# Side-chain chemistry of an antibody Fv against an ABM domain protein

A largely helical protein surface poses a mixed chemical problem: small nonpolar side chains lie among charges and amides, and a binder must cover the former without stranding the latter away from water. The target here was an ABM domain-containing protein from Alphaproteobacteria, and the binder was an antibody Fv. All structures were model-generated, and all binding effects were predicted from them rather than measured.

Target sequence: MSKPIIETVTFKLNDNVTRADFVAAAKKMSPWVESREGFIHRRLSCGEDGTWIEHIHWANMDAAKAAAAEIGNAPGNANFLSAIN

Starting Fv: VH: QVQLVQSGAEVKKPGASVKVSCKAFGYTFTDFLIHWVRQAPGQGLEWVGWIDPDEGYTRYAQKFQGRVTMTRDTSISTAYMELSRLRSDDTAVYYCARISDDPKIYAFAYWGQGTMVTVSS VL: DIQMTQSPSSVSASVGDRVTIACQASQSIFIYVNWYQQRPGKAPQLLIYKASSLHSGVPSRFSGSGSGTDFTLTINSLQPEDFATYYCQQSYYGISTFGGGTKLEIK

Computed backbone of the complex, before any changes:
């Protein structure tokens, strides 16, 4: 039986991306990520040094890996992906 | 049906810029990213980046950040890759590519014919 | 970034032989590796996706296997048209990296 996992992704934004614009990009991606098989929960936060952390809860590792492999297929995700350094 | 047709070969001097085009046929141009991949003579494949033709967002491989600019003209279904401050080691065939129609397959199913860019003095 | 290491860099084999090409990812990519064939002077062509699924029109003598970090492309009963260079690829988070390639020469 597979066990739930937490995917942790840390990153910085490109210099020309504001926090507000990035939050909007992340919200635009929400329908896609929430529709992934095995999705449980997603949290996006930013530390004082400008490092962003995304925590995504998945039903199992296979679900997390499938989403990571497929995220570039959805053109609506391009804004989010383009903003990350 | 899906077809990517690229501009012709270019010969450039060091320090110049080159702009390669990729015209799309047989599908809705704004529905898929256009990727760029290059191959130096006798060498392997190297991913350069992608452009979203709908809204113009881009992502570049770190190696090319600051030297490459990808653009598009949706009215003629054409993507462009411009590489500046050319060096001799930028000599390569430059390909455009598109992923499969299947949303569960993130693999380059369609390729342009390639554009040879030669940088020499 | 996920690096893809491919071996061998070249191999010589005869028609009818079985050839195996390896690819190793620097971190687990589960089954999400693609394989491409590139004949001399031509653009690459998609051969295998998701480690083992044959792209449309690819002959059954080609097969792929592996999960995690270690992947294998196998050609059973090598044919003259299989003379080409083979590349593995990953594309996690919309960032692609290719293996260095394996040149297959027909003796």
């Amino acid at each position: 039986m597979s066990k739930p996992i937490i995917e942790t992704v840390t990153f910085k934004l490109n210099d020309n991306v504001t926090r507000a614009d990035f939050v909007a990009a992340a919200k635009k991606m929400s329908p896609w990520v929430e529709s992934r098989e095995g999705f449980i929960h997603r949290r996006l936060s930013c530390g004082e040094d400008g490092t962003w952390i995304e925590h995504i809860h998945w039903a199992n590792m296979d679900a997390a890996k499938a989403a990571a492999a497929e995220i570039g297929n959805a053109p609506g995700n391009a804004n989010f992906l383009s903003a990350i350094n | 049906q899906v077809q990517l047709v690229q501009s012709g070969a270019e010969v450039k001097k060091p320090g110049a810029s080159v702009k390669v085009s990729c015209k799309a046929f047989g599908y809705t141009f704004t529905d898929f990213l256009i990727h760029w991949v290059r191959q130096a003579p006798g060498q392997g494949l190297e991913w350069v980046g992608w452009i979203d033709p709908d809204e113009g967002y881009t992502r570049y491989a770190q190696k090319f950040q600051g030297r490459v600019t990808m653009t598009r003209d949706t009215s003629i279904s054409t993507a462009y890759m411009e590489l500046s401050r050319l060096r001799s080691d930028d000599t390569a065939v430059y390909y455009c590519a598109r992923i499969s129609d299947d949303p569960k397959i993130y693999a380059f199913a369609y390729w342009g014919q390639g554009t040879m860019v030669t940088v020499s003095s | 970034d996920i690096q893809m290491t491919q071996s061998p860099s070249s191999v010589s084999a005869s028609v009818g032989d079985r050839v195996t090409i390896a690819c190793q990812a620097s971190q687990s990519i589960f089954i999400y590796v693609n394989w491409y064939q590139q004949r001399p002077g031509k653009a690459p062509q998609l051969l295998i996706y998701k480690a083992s699924s044959l792209h449309s029109g690819v002959p059954s003598r080609f097969s792929g296997s592996g999960s995690g970090t270690d992947f294998t492309l196998t050609i059973n009963s090598l044919q003259p048209e299989d003379f080409a260079t083979y590349y593995c690829q990953q594309s996690y988070y919309g960032i692609s990296t290719f293996g260095g390639g394996t040149k297959l020469e027909i003796k």

H: and L: mark the binder's heavy and light chains, and unprefixed residues belong to the target. Numbering is sequential along each chain, not an antibody scheme. Each variant was built on and compared with the baseline, the best design up to that point.

## 1. H:W50I

H:W50, in CDR-H2, lay against A78, L81 and S82. With isoleucine there, modelled binding moved sharply downward. The Fv took a different pose, in which H:I50 only grazed P75. The smaller, branched side chain probably could not replace the broad indole face.

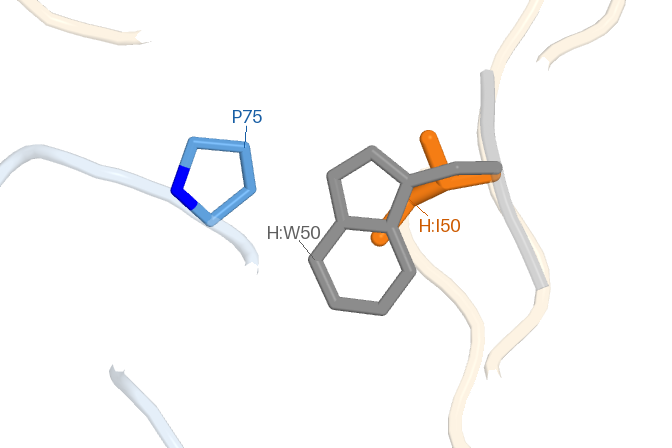
H:W50I near P75, with the old binder laid onto the new pose (old side chain gray, new one orange, target residues blue). Here and below, any dashes link polar atoms that lie close in one sampled model; only those that persist from model to model count as bonds in the text.

## 2. H:W50Y

Tyrosine replaced the same tryptophan over A78, L81 and S82. Against the baseline, the variant was predicted to bind far more weakly. No reliable pose emerged. Aromatic character alone seemed insufficient, perhaps because a phenol covers less surface than an indole.

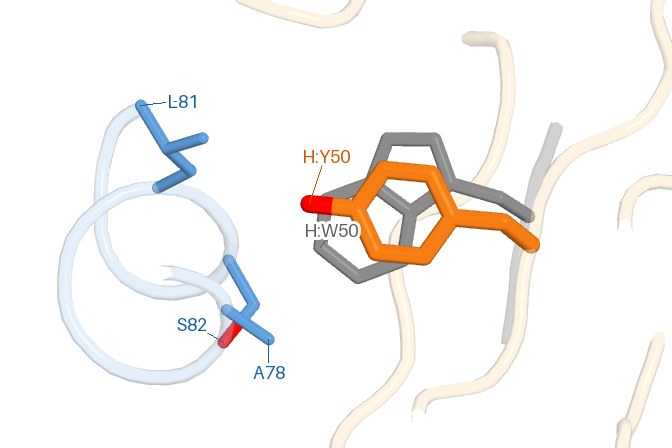
H:W50Y with target residues A78, L81 and S82.

## 3. H:L33Q + L:S28Q

H:L33 in CDR-H1 had brushed G72 and A78, while L:S28 in CDR-L1 hydrogen-bonded to K65 through its backbone. Binding was computed with glutamine at both positions, and the pair hurt it badly. The complex could not be placed with confidence. Added polarity near A78 may have been costly, but neither mutation was tested alone.

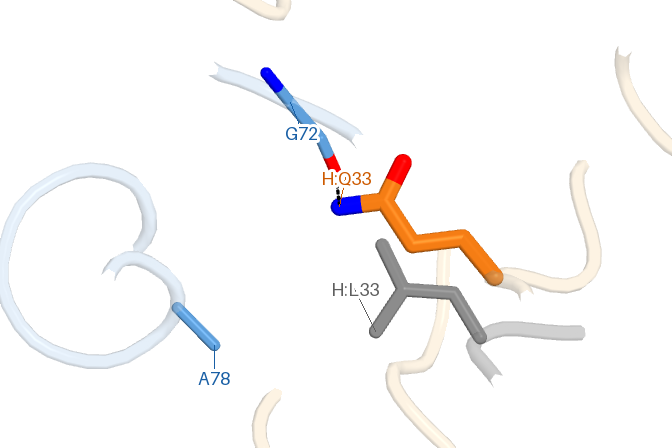
H:L33Q with target residues G72 and A78.

## 4. L:Y93N

L:Y93 in CDR-L3 hydrogen-bonded to E7, rested on A68 and shared a backbone-to-backbone hydrogen bond with that alanine. Once asparagine took its place, the Fv was expected to bind much more loosely. Its pose was uncertain. Asparagine was probably too short to reach E7 while also covering A68.

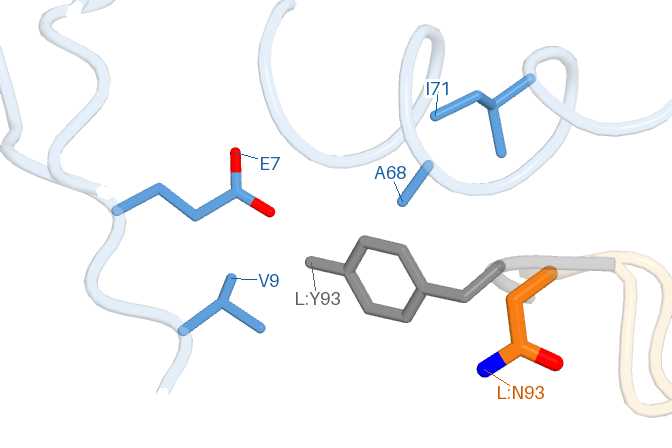
L:Y93N laid onto the earlier design's pose, with E7, V9, A68 and I71.

## 5. H:L33K + L:F30Y

This variant put a charge at H:L33, on the fringe of G72 and A78, and added a hydroxyl to L:F30, which lay against D62 and K65 from CDR-L1. Relative to the baseline, predicted binding deteriorated severely. There was no dependable pose to inspect. Both pairs that made H:L33 polar had fared badly, suggesting a nonpolar preference, although the partner mutations could have been responsible.

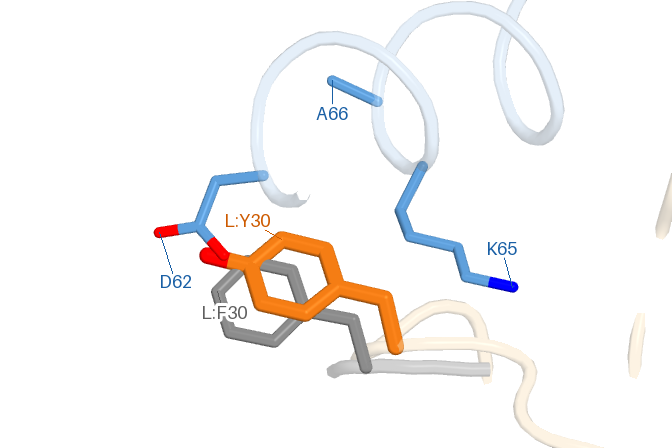
L:F30Y laid onto the earlier design's pose, with D62, K65 and A66.

## 6. H:I99V

H:I99 in CDR-H3 pressed against N73, and valine shortened it by one carbon. Predicted affinity went up, and the variant became the baseline. H:V99 made only glancing contact with N73, so added contact did not explain the gain. The trim may have eased crowding where the loop's backbone bonded to that asparagine.

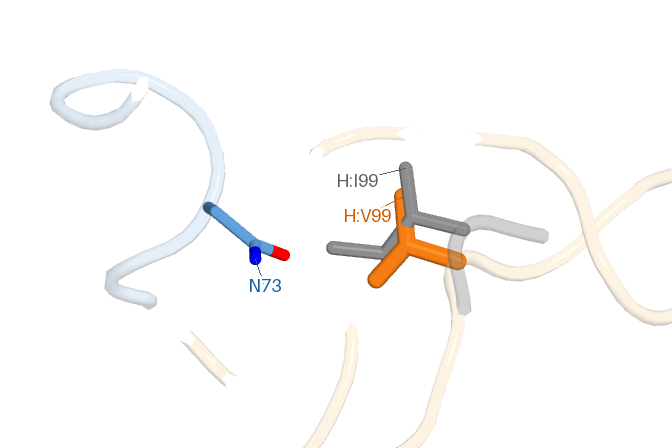
H:I99V with target residue N73.

## 7. H:T58N + L:Y32D

H:T58 in CDR-H2 scarcely reached S82, whereas L:Y32 in CDR-L1 covered K65, A66 and A69. Per the model, binding after the two mutations moved steeply downward. The binding geometry was unresolved. Trading a ring for a carboxylate beside alanines seemed the likelier cause, though the pair did not isolate it.

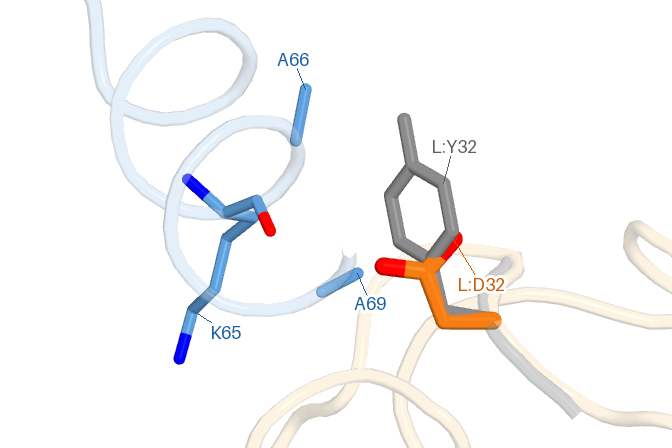
L:Y32D laid onto the earlier design's pose, with K65, A66 and A69.

## 8. H:Y106Q

H:Y106 in CDR-H3 sat against G72 and N73. The glutamine variant and the baseline were predicted to bind about equally, so tyrosine stayed.

H:Q106 contacted A69 and E70 and hydrogen-bonded to N73. That asparagine also gained a hydrogen bond from H:H35 and packing from H:L33 and H:V99, but lost its bonds to the backbones of H:P103 and H:I105. One arrangement around N73 apparently offset the other.

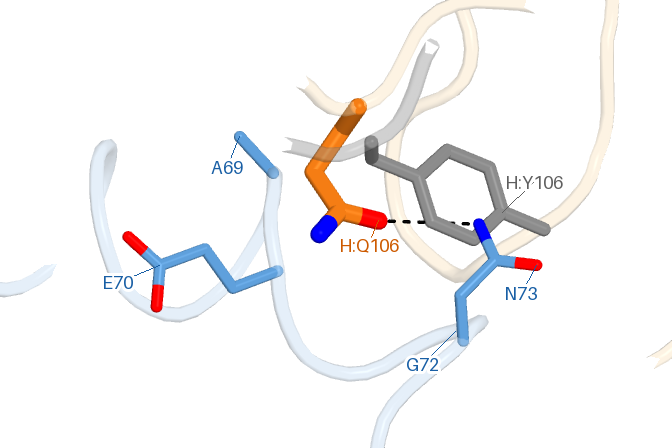
H:Y106Q with target residues A69, E70, G72 and N73.

## 9. H:R59F + H:V99T

H:R59 in CDR-H2 hydrogen-bonded to the backbone of L81 and I84, and H:V99 lightly touched N73. When evaluated, the pair greatly hurt modelled binding. No trustworthy pose was obtained. Phenylalanine's rigid ring may have fitted poorly, or threonine's hydroxyl may have been unwelcome near N73; the effects could not be separated.

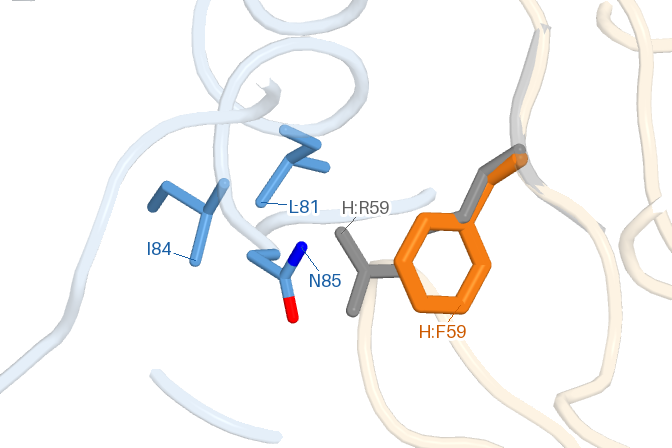
H:R59F laid onto the earlier design's pose, with L81, I84 and N85.

## 10. H:Y57Q

H:Y57 in CDR-H2 lay across A78, N79 and S82 and hydrogen-bonded to N79. With glutamine installed, the Fv was predicted to bind more loosely. H:Q57 kept the same neighbours but lost the hydrogen bond. The rigid ring probably held its polar group in a position that a flexible amide did not reproduce.

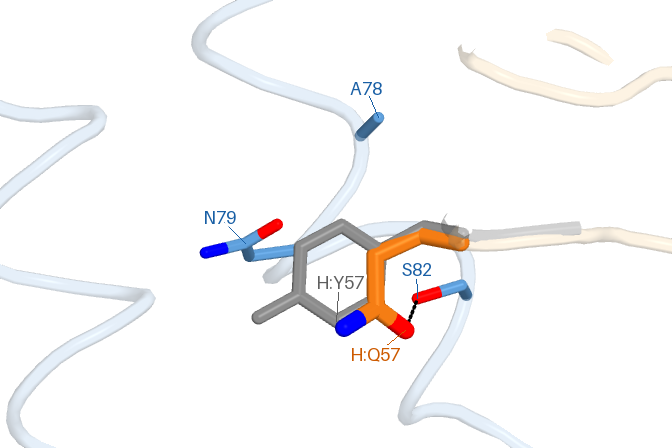
H:Y57Q with target residues A78, N79 and S82.

## 11. H:W50K

Lysine replaced the indole that covered A78, L81 and S82. Computed binding deteriorated greatly from the baseline, and the model settled on no convincing pose. A charge beside L81 was probably unfavourable, but the losses with isoleucine and tyrosine pointed to a broader need for tryptophan's size and shape.

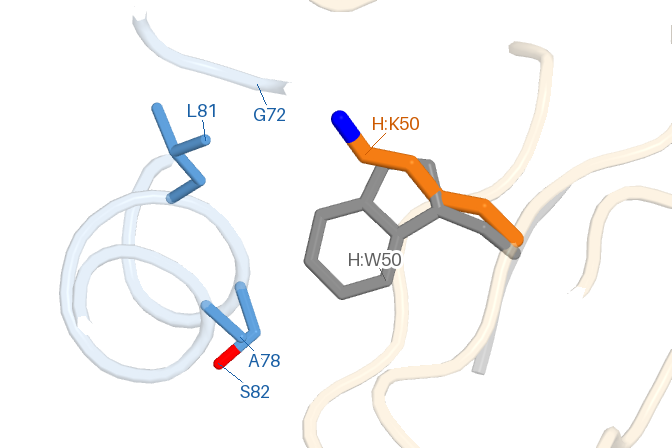
H:W50K laid onto the earlier design's pose, with G72, A78, L81 and S82.

## 12. L:F30N + L:G94L

L:F30 rested on D62 and K65, while L:G94 in CDR-L3 just skimmed I71 and G72. Predicted affinity for the double variant went far down. Its placement was unreliable. Leucine may have lacked room where glycine approached the helix, although this pair alone could not exclude a cost from losing the ring.

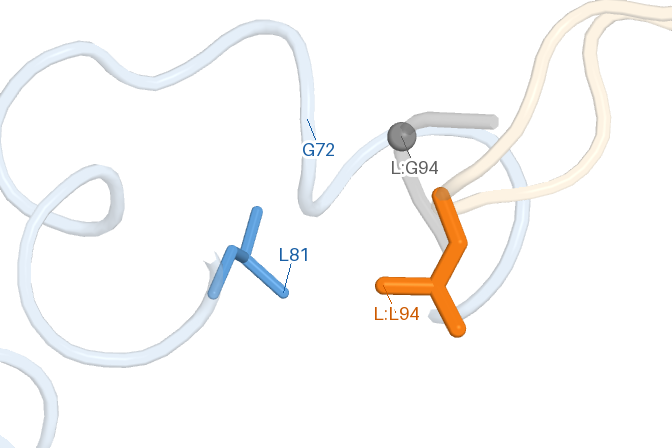
L:G94L laid onto the earlier design's pose, with G72 and L81.

## 13. L:G94D

The glycine beside I71 and G72 was changed alone, to aspartate. Modelled binding moved a long way downward, with no well-defined pose. A mutation here was therefore enough for a large predicted loss, plausibly through crowding, a buried charge or a distorted loop.

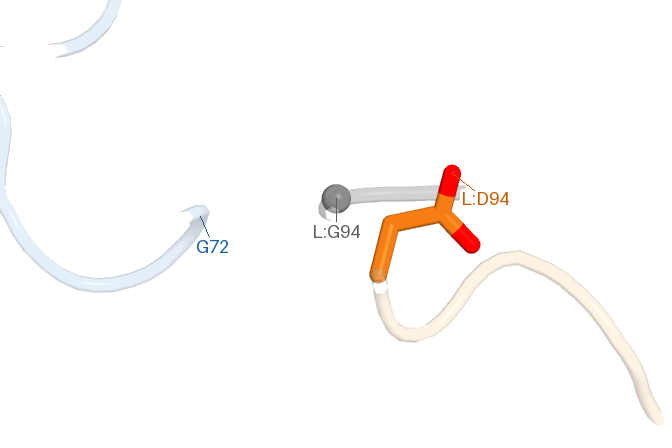
L:G94D laid onto the earlier design's pose, with G72.

## 14. H:R59L + L:Y92Q

H:R59 bonded to the backbone of L81 and I84. L:Y92 in CDR-L3 bonded to the backbone of K65 and covered K65, A68 and A69. The variant was predicted to bind about as well as the baseline and was not carried forward.

H:L59 only brushed L81 and S82, L:Q92 retained contact with A68 and A69, and H:Y57 lost its contact with S82. The contacts did not explain why these losses cost so little, but the lost hydrogen bonds appeared dispensable.

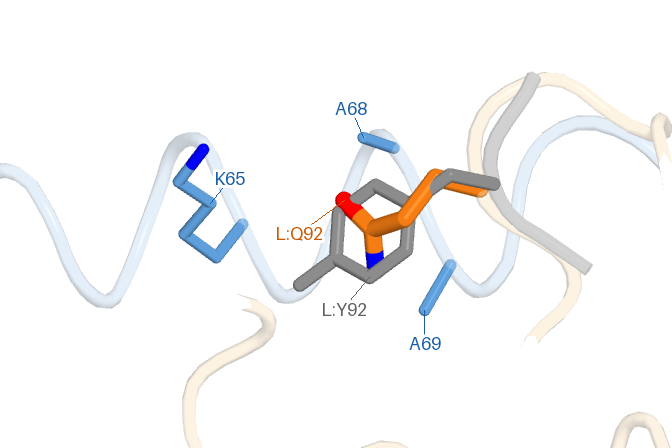
L:Y92Q with target residues K65, A68 and A69.

## 15. L:G94P

Proline replaced the glycine at the edge of I71 and G72. Binding was computed for this mutation, which hurt it severely and left the pose in doubt. Leucine, aspartate and proline differ widely, so the common problem was probably the loss of glycine's small size or backbone freedom.

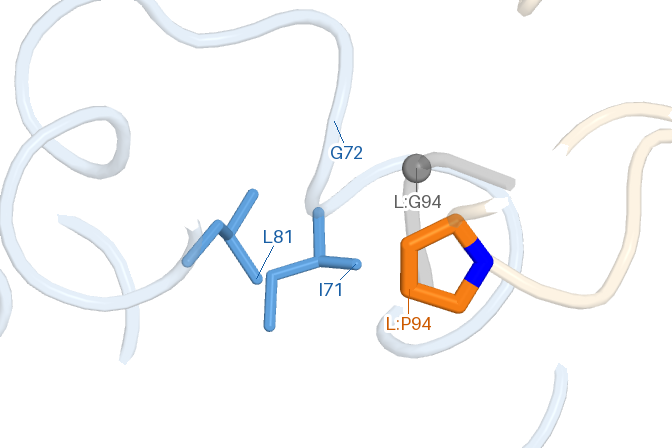
L:G94P with target residues I71, G72 and L81.

## 16. H:D52E + L:Y92F

H:D52 in CDR-H2 contacted A78, and L:Y92 covered K65, A68 and A69 while bonding to the K65 backbone. With the acid lengthened and the hydroxyl removed, the Fv was predicted to bind more tightly. This variant became the baseline.

H:E52 reached P75 as well as A78, and H:L33 also settled against P75. L:F92 kept the ring's packing without the hydrogen bond. Better coverage of P75 was a plausible reason, but neither mutation could be credited alone.

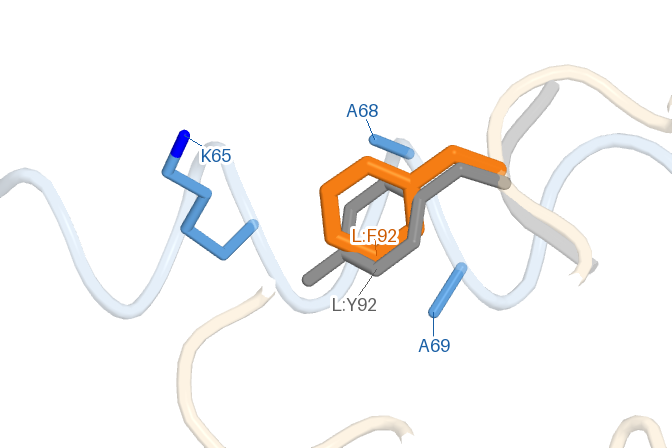
L:Y92F with target residues K65, A68 and A69.

## 17. H:K104N + L:F30N

H:K104 in CDR-H3 made marginal contact with E70 and N73, and L:F30 lay on D62 and K65. Predicted binding persisted essentially unchanged, and the baseline stood.

H:N104 remained peripheral, while L:N30 stayed against K65 and hydrogen-bonded to D62, perhaps compensating for the ring. This tolerance suggested that L:G94L had been the main liability in variant 12, although the backgrounds differed.

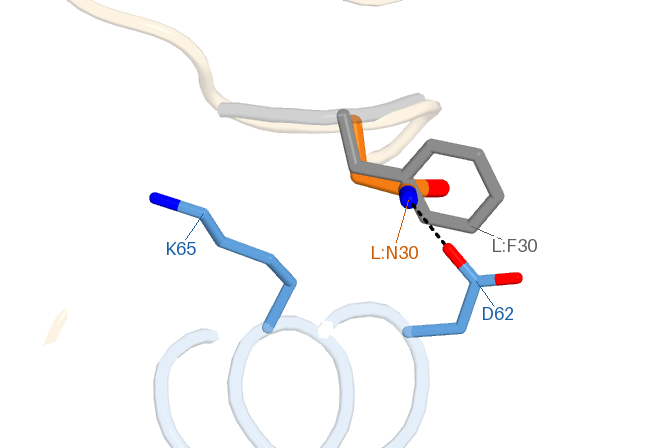
L:F30N with target residues D62 and K65.

## 18. L:Y32E + L:F92V

Both mutations removed rings from the same helix: L:Y32 covered K65, A66 and A69, and L:F92 covered K65, A68 and A69. Predicted affinity went down, and the baseline was kept.

L:E32 still met A66 and A69 but sat near the like charge of E70, and L:V92 hardly reached A68 and A69. Repulsion and thinner packing probably outweighed a new salt bridge between L:K50 and E70.

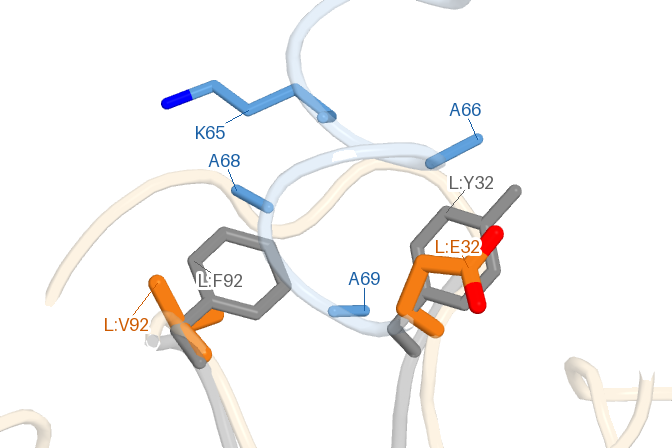
L:Y32E + L:F92V with target residues K65, A66, A68 and A69.

## The resulting design and the target's preferences

The best design was variant 16, carrying H:D52E + H:I99V + L:Y92F. Its predicted binding was far better than that of the starting Fv, and its interface was modelled with confidence.

Final Fv: VH: QVQLVQSGAEVKKPGASVKVSCKAFGYTFTDFLIHWVRQAPGQGLEWVGWIEPDEGYTRYAQKFQGRVTMTRDTSISTAYMELSRLRSDDTAVYYCARVSDDPKIYAFAYWGQGTMVTVSS VL: DIQMTQSPSSVSASVGDRVTIACQASQSIFIYVNWYQQRPGKAPQLLIYKASSLHSGVPSRFSGSGSGTDFTLTINSLQPEDFATYYCQQSFYGISTFGGGTKLEIK

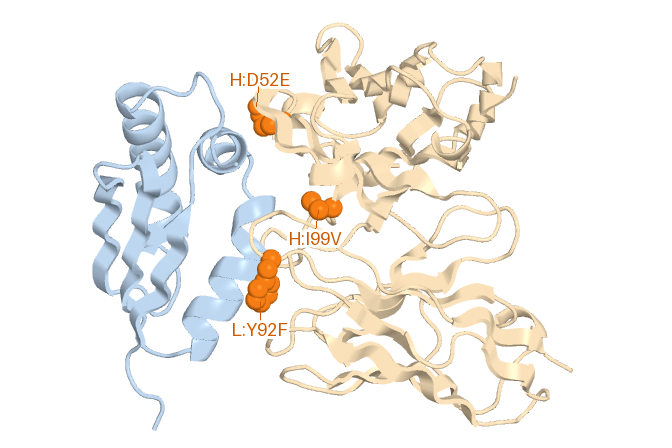
The whole final complex, with the target pale blue, the binder pale orange and side chains that differ from the start as orange spheres.

The predictions favoured broad rings over the target's alanine-rich helices. The clearest cases were tryptophan at H:50 over A78 and L81, tyrosine at H:57 bonding to N79, and tyrosine at L:93 spanning A68 and E7. Paired mutations gave more tentative support to tyrosine at L:32 and phenylalanine at L:92 along K65 to A69, and to leucine at H:33 and glutamate at H:52 against P75.

Elsewhere they favoured restraint: glycine at L:94, and valine over isoleucine at H:99 near N73, which the backbones of H:D102, H:P103 and H:I105 held in the final model. H:E55 formed a salt bridge with K28 but was never varied. Positions H:59, H:104, H:106, L:30 and L:92 each tolerated a quite different side chain in at least one variant.

The changes to avoid, by these predictions, were replacing H:W50, exchanging H:Y57 or L:Y93 for an amide, and adding a side chain at L:94. Less certainly, they also argued against polar residues at H:33 and acids at L:32, near E70.